# Questions and answers on a nanobody against a DUF7683 domain

The target is a DUF7683 domain-containing protein from Bacteroidota. The binder is a nanobody, a single antibody domain that makes most of its contacts through three loops, CDR1 to CDR3. Both chains are numbered sequentially from their first residue.

Target sequence: METEVQRLISWFDKETDSLISEYNIEVLISLDELKTIFDPYPDDPLMYMVYDISPEIGVSLNKYFPFSFDFEKYSYQLDCFTAGT
Starting binder sequence: QVQLQESGGGLVQAGGSLRLSCAASGSTFNIVFMGWYRQAPGKEREFVAGIDFLGTLAYADSVKGRFTISRDNAKNTVYLQMNSLKPEDTAVYYCAVLLRVLIPSGRLRPSNGYYWGQGTQVTVSS

A model of the two together, with the target as the first chain:
């Protein structure tokens, strides 16, 4: 499905705060599924804001797709970008 | 920046209907989401209904089946049709928009904050 919204996991080195990489999950998990996992902020019903990924959330995401988390080294966030062109 | 103009509030008896409008002007190309929020005295502001730039709808459980959000063809105005109104719907209703912004990397992302209207009072008498 072609969309103008791309949701992704971003992770950062805990010691340096540098962005390490991103993983696009738009085609791997639906917004409705994300809502059940993250329990969106009340003012963000369509999950356009940034959400921290805790180890518990990581376990829930792994039910939908494989992903190797290392919460000792990295912090993880769900983020969202829109098409610019 | 965007400017928001709410209208359509007022006093109505329980069981009645009202239609709220929110017109956006200014940098409207970047609107990602438009929605209605409400705040009753002594309570926190709560989400009511919204629509994003793709047409995806969201409703709070307390208003599903009674309220309908819609958008005009230009995507600059949203309407909230409020039917079967109850005294507990009494509140100031705020229009809010979420904009996308250009970040230093050259990418566009939704902002982490909303732009809010001034609000319109809805009062439902028993």
């Amino acid at each position: 499905m072609e969309t103008e919204v791309q949701r992704l996991i971003s992770w950062f080195d805990k010691e340096t705060d540098s962005l390490i990489s991103e993983y696009n999950i738009e085609v791997l998990i639906s917004l409705d599924e994300l809502k059940t996992i993250f329990d969106p902020y009340p003012d963000d019903p369509l999950m356009y804001m940034v959400y921290d990924i805790s180890p518990e959330i990581g376990v829930s995401l792994n039910k939908y797709f494989p992903f190797s988390f290392d919460f000792e080294k990295y912090s993880y966030q769900l983020d969202c970008f829109t098409a610019g062109t | 920046q965007v400017q928001l103009q709410e209208s359509g509030g007022g006093l109505v008896q329980a069981g009645g209907s009202l239609r709220l409008s929110c017109a956006a002007s200014g940098s409207t190309f970047n609107i990602v989401f438009m929605g209605w929020y409400r705040q009753a005295p002594g309570k926190e502001r709560e989400f009511v209904a919204g629509i994003d730039f793709l047409g995806t709808l969201a409703y709070a459980d307390s208003v599903k089946g009674r309220f309908t959000i819609s958008r005009d063809n230009a995507k600059n105005t949203v309407y909230l049709q409020m039917n079967s109104l109850k005294p507990e719907d009494t509140a100031v209703y705020y229009c809010a928009v979420l904009l996308r912004v250009l970040i230093p990397s050259g990418r566009l992302r939704p902002s982490n904050g909303y732009y809010w209207g001034q609000g319109t009072q809805v009062t439902v008498s028993s």

Every structure here is a computed model, and whether a replacement strengthens, weakens or preserves binding is likewise a computed judgement, not a measurement.

The modelled site on the target mixes two kinds of surface. Strand residues E22, D79 and F81 offer acid groups beside an aromatic ring. The loop from P42 to V50 offers D43 and D44 next to the greasier P45, L46, Y48 and M49. In the starting design, binder residues R107 and R109 form salt bridges with target E22 and D79, while F33, F47 and A58 cover P45. "The incumbent" below means the best design so far, and each new design is compared with it.

## 1. F53P and R109H

Problem: The incumbent is the starting design. F53 in CDR2 becomes proline and R109 in CDR3 becomes histidine. In which direction would binding move?

Solution: Downward, and by a large margin, the model predicts. In the incumbent, F53 lies against target E4, V5 and T82, while R109 pairs with D79 and rests on F81. The new design has no reliable modelled placement. Histidine is a weaker partner for an acid than arginine, which may contribute, but the two replacements cannot be separated. The incumbent stays.

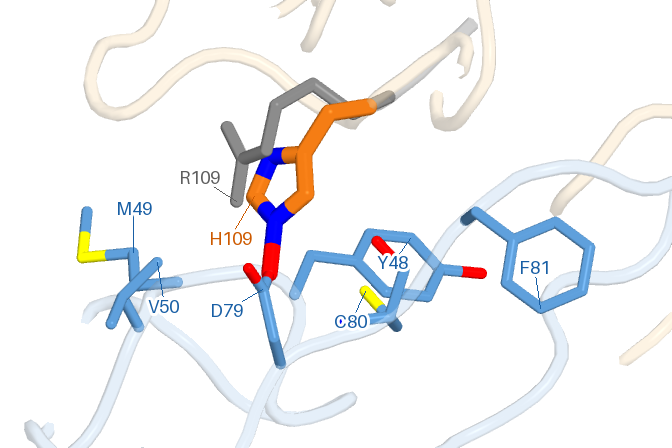
Close-up of R109H, with the old side chain gray, the new one orange and target residues, including D79 and F81, blue. Each close-up shows one of several predicted models, with close polar atoms joined by dashes; the text counts only contacts that most of the models share.

## 2. V32I and L98P

Problem: V32 in CDR1 becomes isoleucine and L98 in CDR3 becomes proline. Is this pair a gain-of-affinity change?

Solution: No, predicted affinity falls. V32 and L98 both touch target Y48 in the incumbent, and the model cannot place the new design with confidence. Proline has a smaller, more rigid side chain than leucine, so it probably covers Y48 less well, though V32I may share the blame. The incumbent stays.

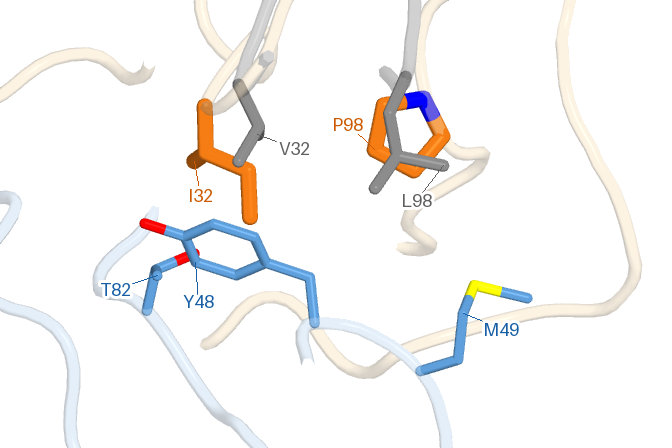
Close-up of V32I and L98P near target Y48, M49 and T82.

## 3. R100D and R109L

Problem: Two CDR3 arginines are replaced, R100 by aspartate and R109 by leucine. If both were adopted, would they be worth keeping for binding?

Solution: No, predicted binding declines steeply. The R100 side chain hydrogen-bonds to the backbone of target A83, and R109 forms the salt bridge with D79. No trustworthy arrangement emerges for the new design. The likely reason is charge: two positive groups leave, and a negative one arrives at a surface already rich in acids. The incumbent stays.

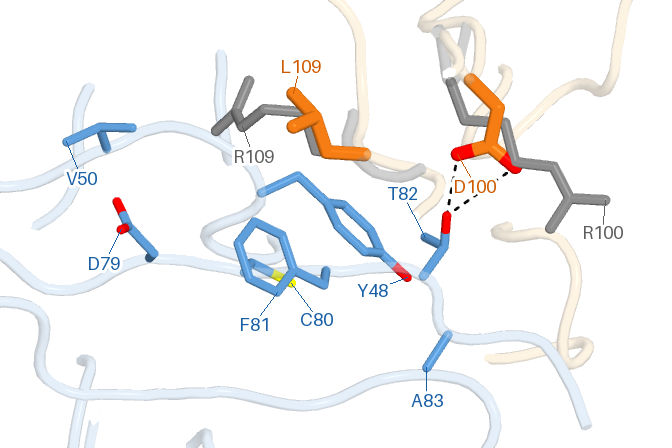
Close-up of R100D and R109L, with target D79, F81, T82 and A83 among the residues drawn.

## 4. S111Q and G113E

Problem: Further along CDR3, S111 becomes glutamine and G113 becomes glutamate. Is the effect on affinity positive, negative or null?

Solution: Positive, by prediction. Neither original residue has a steady contact with the target. Q111 and E113 each gain only a slight one, with M49. Elsewhere, F53 now reaches Y48 and N112 rests against V50. Larger side chains probably give this stretch more to touch with, but the pair's credit cannot be divided. Both replacements carry forward into the new incumbent.

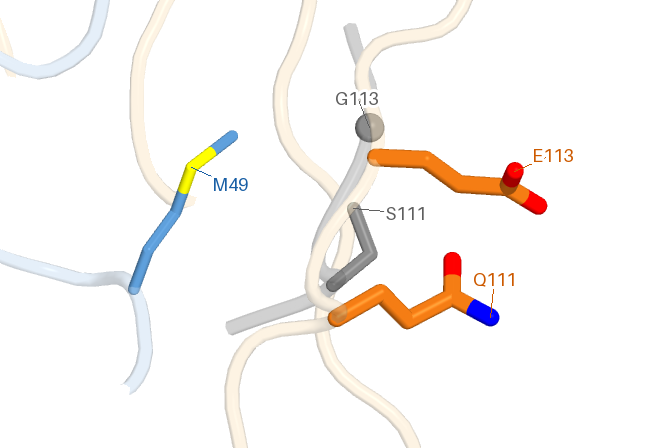
Close-up of S111Q and G113E beside target M49.

## 5. R100L and R107K

Problem: In CDR3, R100 becomes leucine and R107 becomes lysine. Which way would binding move?

Solution: Sharply downward, most likely. In the incumbent, R100 hydrogen-bonds to target T82 and to the backbone of A83, while R107 forms a salt bridge with E22 and lies on F81. The model finds no dependable placement for the new design. Leucine cannot hydrogen-bond through its side chain, a plausible part of the loss. Lysine keeps the positive charge at 107, yet that does not rescue the pair. The incumbent stays.

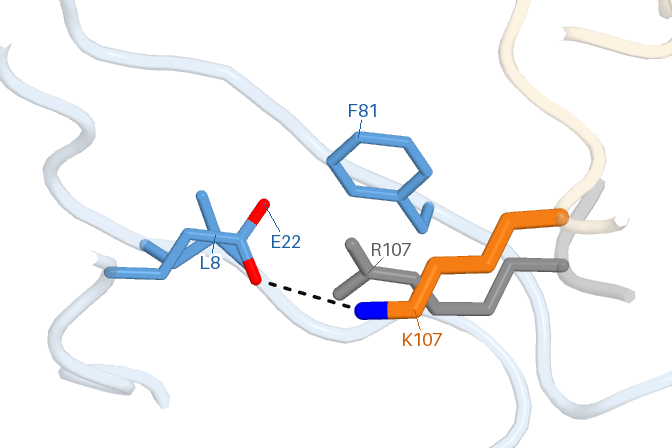
Close-up of R107K near target L8, E22 and F81.

## 6. L108Y

Problem: L108, in the middle of CDR3, becomes tyrosine. Is this a gain-of-affinity replacement?

Solution: Yes, predicted affinity improves. The backbone-to-backbone hydrogen bond between residue 108 and target T82 survives, and the new side chain also rests against G84. Away from the replacement, framework R45 forms a salt bridge with D43, and W116 touches D43 as well. The larger tyrosine probably helps by reaching more of the target. L108Y joins the incumbent.

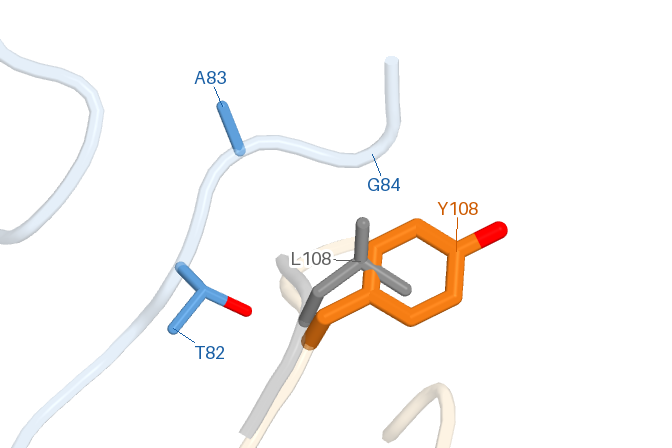
Close-up of L108Y beside target T82, A83 and G84.

## 7. A58Y

Problem: A58, a small residue in CDR2, becomes tyrosine. Would it be worth keeping for binding?

Solution: No, predicted binding drops heavily. A58 makes only a light contact with target L46 in the incumbent, yet the tyrosine design has no believable placement. The likeliest reason is size: a bulky ring is asked to fit where a single methyl group sat. A light contact does not mean a position has room to spare. The incumbent stays.

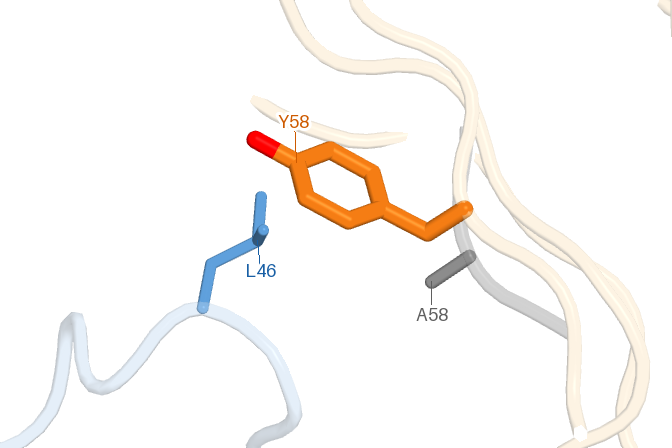
Close-up of A58Y near target L46.

## 8. Y108D

Problem: Position 108, now tyrosine, becomes aspartate. Is the effect positive, negative or null?

Solution: Negative, and strongly so in the prediction. Y108 touches G84 and shares its backbone hydrogen bond with T82, while the aspartate design cannot be placed confidently. Aspartate swaps a large aromatic side chain for a short charged one, which probably suits this spot poorly. The incumbent keeps Y108.

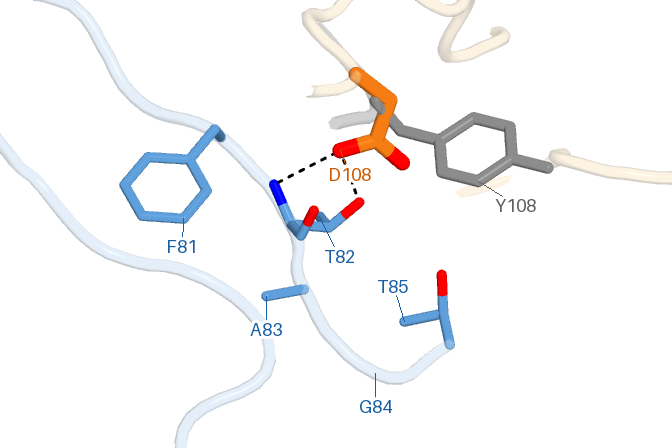
Close-up of Y108D, with target F81, T82, A83, G84 and T85 drawn.

## 9. R107H and R109G

Problem: Both salt-bridging arginines of CDR3 change, R107 to histidine and R109 to glycine. Which way would binding go?

Solution: Down, by a large predicted margin. R107 pairs with target E22, R109 pairs with D79, and both lie on F81. With the replacements, the model loses any secure placement. Glycine has no side chain with which to answer an acid, and histidine is usually a weaker positive partner, so lost charge pairing is the probable reason. The incumbent stays.

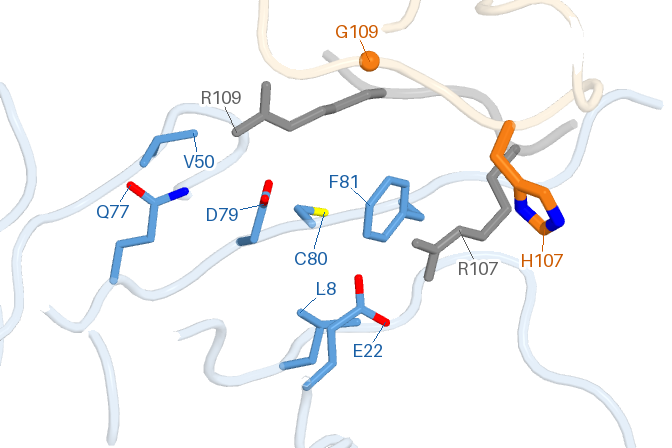
Close-up of R107H and R109G, with the variant laid onto the earlier design's pose, near target E22, D79 and F81.

## 10. L98I

Problem: L98 in CDR3 becomes isoleucine, a side chain of equal size but different branching. Does it raise affinity?

Solution: No, it is predicted to reduce affinity. L98 sits firmly against target Y48, whereas I98 makes only faint contact with Y48 and D44. Other contacts go too: the R45 salt bridge with D43, P110 against T82, and a hydrogen bond from Y114 to D44. Shape seems to matter here, since size and greasiness hardly change. The incumbent keeps L98.

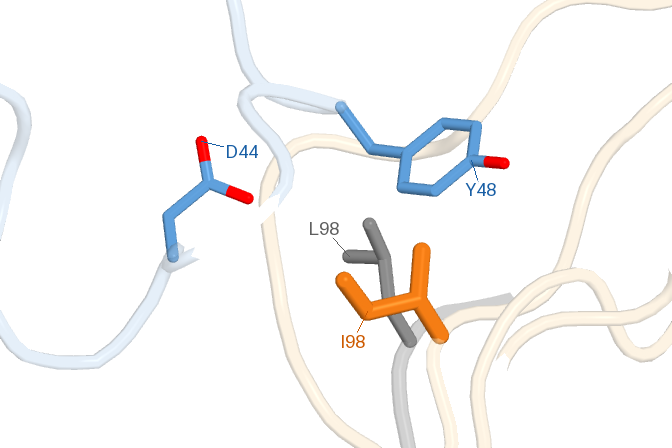
Close-up of L98I beside target D44 and Y48.

## 11. R100S

Problem: R100 in CDR3 becomes serine, with nothing else altered. Would it be worth keeping?

Solution: No, predicted binding declines. R100 hydrogen-bonds to target T82 and to the backbone of A83, and S100 has no lasting contact with the target. A new hydrogen bond from N30 to T85 evidently does not make up for this. Serine is probably too short to do arginine's work. The incumbent keeps R100.

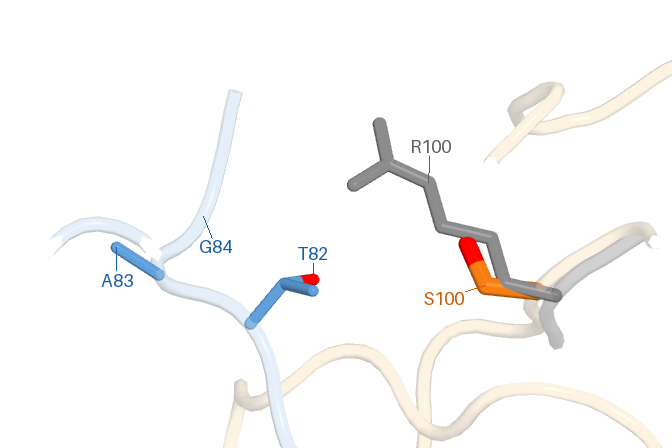
Close-up of R100S near target T82, A83 and G84.

## 12. Y108L and Y114N

Problem: Position 108 returns from tyrosine to leucine, and Y114, near the end of CDR3, becomes asparagine. Is the effect on affinity positive, negative or null?

Solution: Positive, the model predicts, although the contacts do not explain why. L108 keeps the backbone hydrogen bond with target T82 but gives up G84. N114 keeps a side-chain hydrogen bond to the backbone of D43 but loses its other contacts with D43, D44 and M49. The one listed gain is L98 reaching M49. Neither replacement can claim the credit alone. Both carry forward.

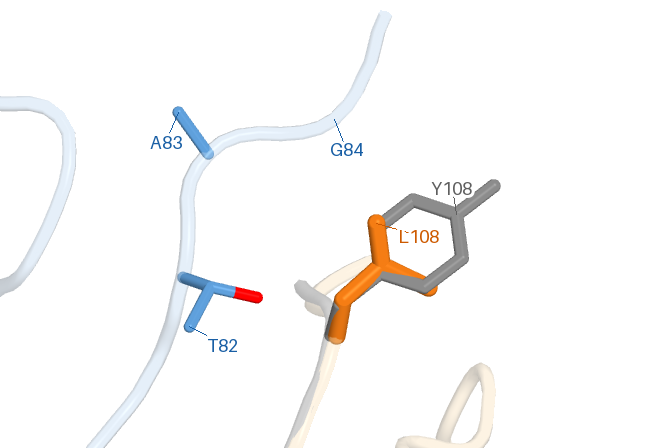
Close-up of Y108L beside target T82, A83 and G84.

## 13. P110R and E113I

Problem: In CDR3, P110 becomes arginine and E113 becomes isoleucine. In which direction would binding move?

Solution: Far downward, by prediction. P110 rests on target Y48 and T82, while E113 has only a slight contact with M49. The new design yields no solid placement. A long charged side chain probably fits badly where compact proline meets Y48, but E113I could also contribute. The incumbent stays.

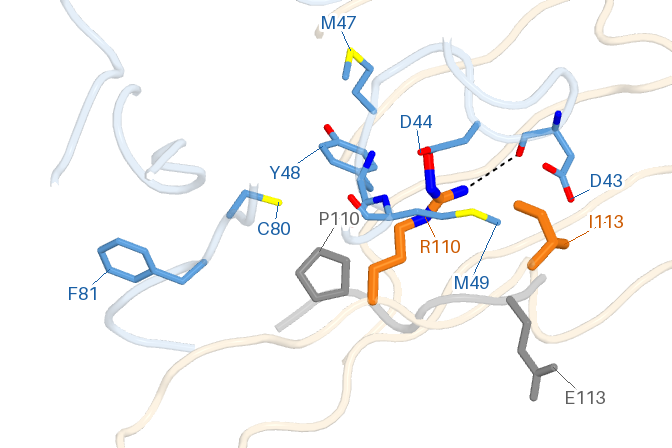
Close-up of P110R and E113I, with target Y48, M49 and F81 among the residues drawn.

## 14. L98Y

Problem: L98 in CDR3 becomes tyrosine. Is this a gain-of-affinity replacement?

Solution: No, a large loss of affinity is predicted. L98 nestles against target Y48 and M49, and the tyrosine design has no convincing placement. Tyrosine is bulkier and carries a polar hydroxyl, so it probably does not fit the space leucine fills. The incumbent keeps L98.

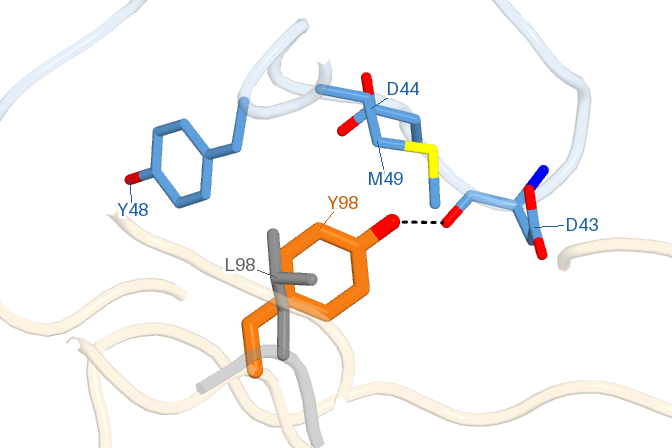
Close-up of L98Y near target D43, D44, Y48 and M49.

## 15. R107G

Problem: R107 in CDR3 becomes glycine, on its own. If adopted, would it be worth keeping?

Solution: No, predicted binding falls severely. R107 provides the salt bridge with target E22 and contact with F81, and the glycine design cannot be placed reliably. Removing the whole side chain removes both interactions, the probable reason for the loss. The incumbent keeps R107.

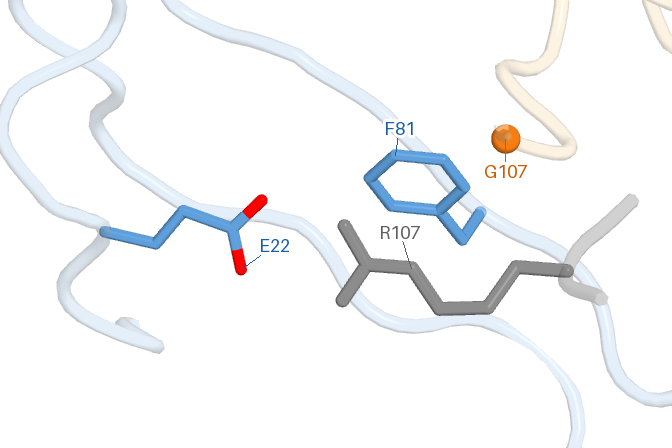
Close-up of R107G, with the variant laid onto the earlier design's pose, near target E22 and F81.

## 16. T56R and P110W

Problem: T56 in CDR2 becomes arginine and P110 in CDR3 becomes tryptophan. Positive, negative or null?

Solution: Negative, with a large predicted loss. T56 touches target L46, and P110 touches Y48 and T82. No firm arrangement is found for the new design. Both newcomers are much larger than the residues they replace, so crowding is a fair guess, without saying which matters more. The incumbent stays.

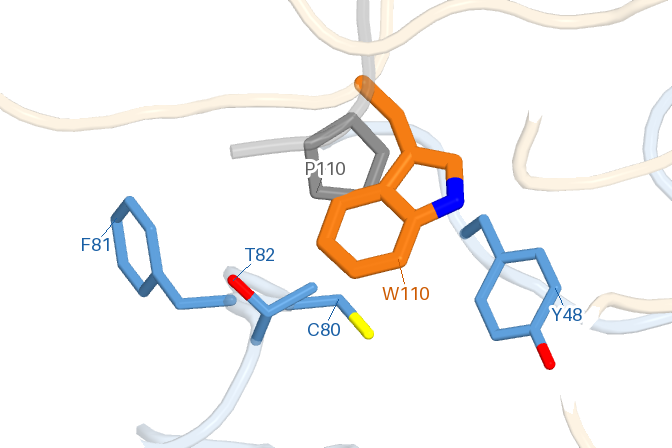
Close-up of P110W near target Y48, C80, F81 and T82.

## 17. D52G and F53R

Problem: Two neighbours in CDR2 change, D52 to glycine and F53 to arginine. Which way would binding move?

Solution: Strongly downward, most likely. D52 hydrogen-bonds to target Y48 and touches L46, while F53 covers V5, Y48 and T82. Afterwards, G52 only grazes E4, and R53 has just a hydrogen bond from its own backbone to E4. L54 and G55 also gain backbone hydrogen bonds to E4, and L54 touches E2, but L98 loses M49. The new contacts probably cannot replace the lost aromatic and polar ones. The incumbent stays.

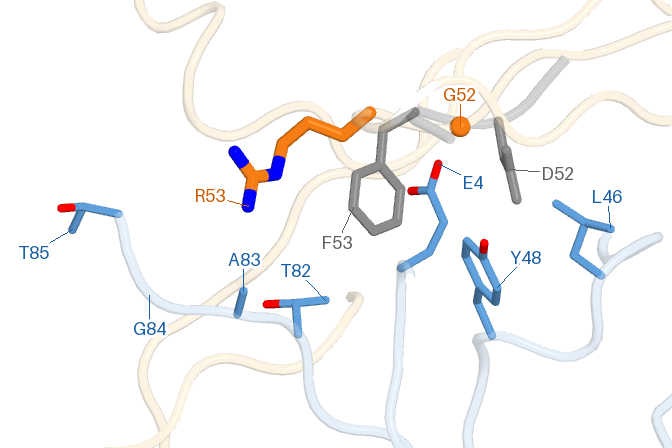
Close-up of D52G and F53R, with target E4, L46, Y48 and T82 among the residues drawn.

## 18. I103V

Problem: I103 in CDR3 becomes valine, one carbon smaller. Does affinity rise?

Solution: No, predicted affinity is essentially unchanged. I103 rests on target F81, and V103 touches it more lightly. Both side chains are greasy and similar in size, which probably explains the small effect. With no gain to justify a switch, the incumbent keeps I103.

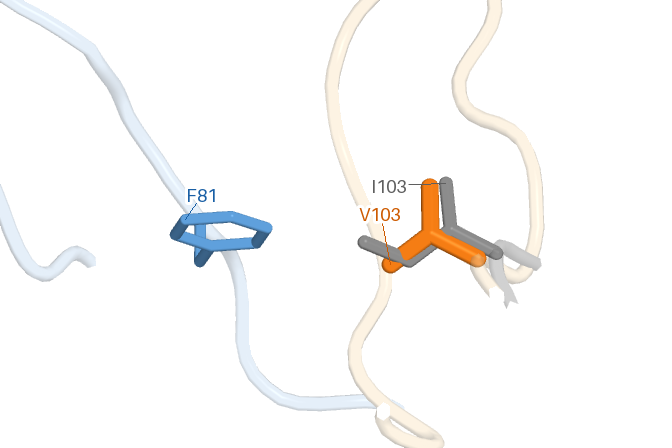
Close-up of I103V beside target F81.

## The design that results

The overall best is the incumbent left after the twelfth design. It differs from the start by S111Q, G113E and Y114N, with position 108 back at leucine, and its predicted binding is far better than the starting design's.

Final binder sequence: QVQLQESGGGLVQAGGSLRLSCAASGSTFNIVFMGWYRQAPGKEREFVAGIDFLGTLAYADSVKGRFTISRDNAKNTVYLQMNSLKPEDTAVYYCAVLLRVLIPSGRLRPQNENYWGQGTQVTVSS

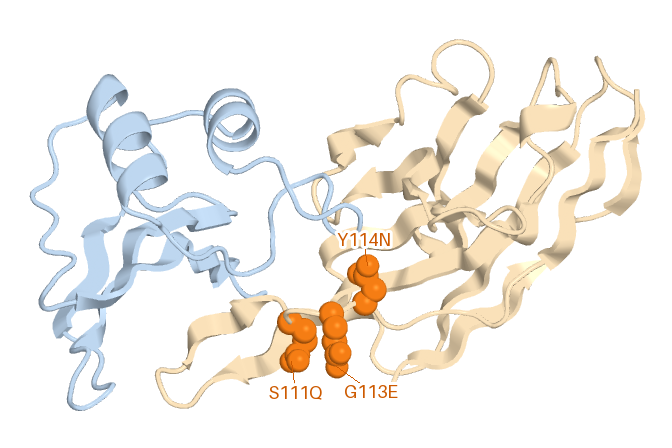
The whole final complex, with the target pale blue, the binder pale orange and the side chains that differ from the start shown as orange spheres.

## What this target wants from a binder

The predictions favor arginines facing the target's acids. R107, paired with E22, has the clearest case: glycine alone is very costly, and lysine and histidine fail in pairs. R109, paired with D79, fails as histidine, leucine or glycine, though always alongside another replacement. R100 is also worth keeping, since serine alone weakens predicted binding.

Around Y48, they favor a close greasy fit. L98 should stay leucine, because isoleucine and tyrosine each do worse alone. F53, D52 and P110 also look worth keeping, though they were changed only in pairs. Position 103 accepts isoleucine or valine against F81.

Position 58 calls for something small, as tyrosine there is very costly. Position 108 accepts leucine or tyrosine but not aspartate. At the end of CDR3, Q111 with E113, and later N114 with L108, accompany predicted gains, but no single member of either pair has been shown to be responsible.

Above all, avoid removing the arginines, adding bulk at 58 or reshaping L98.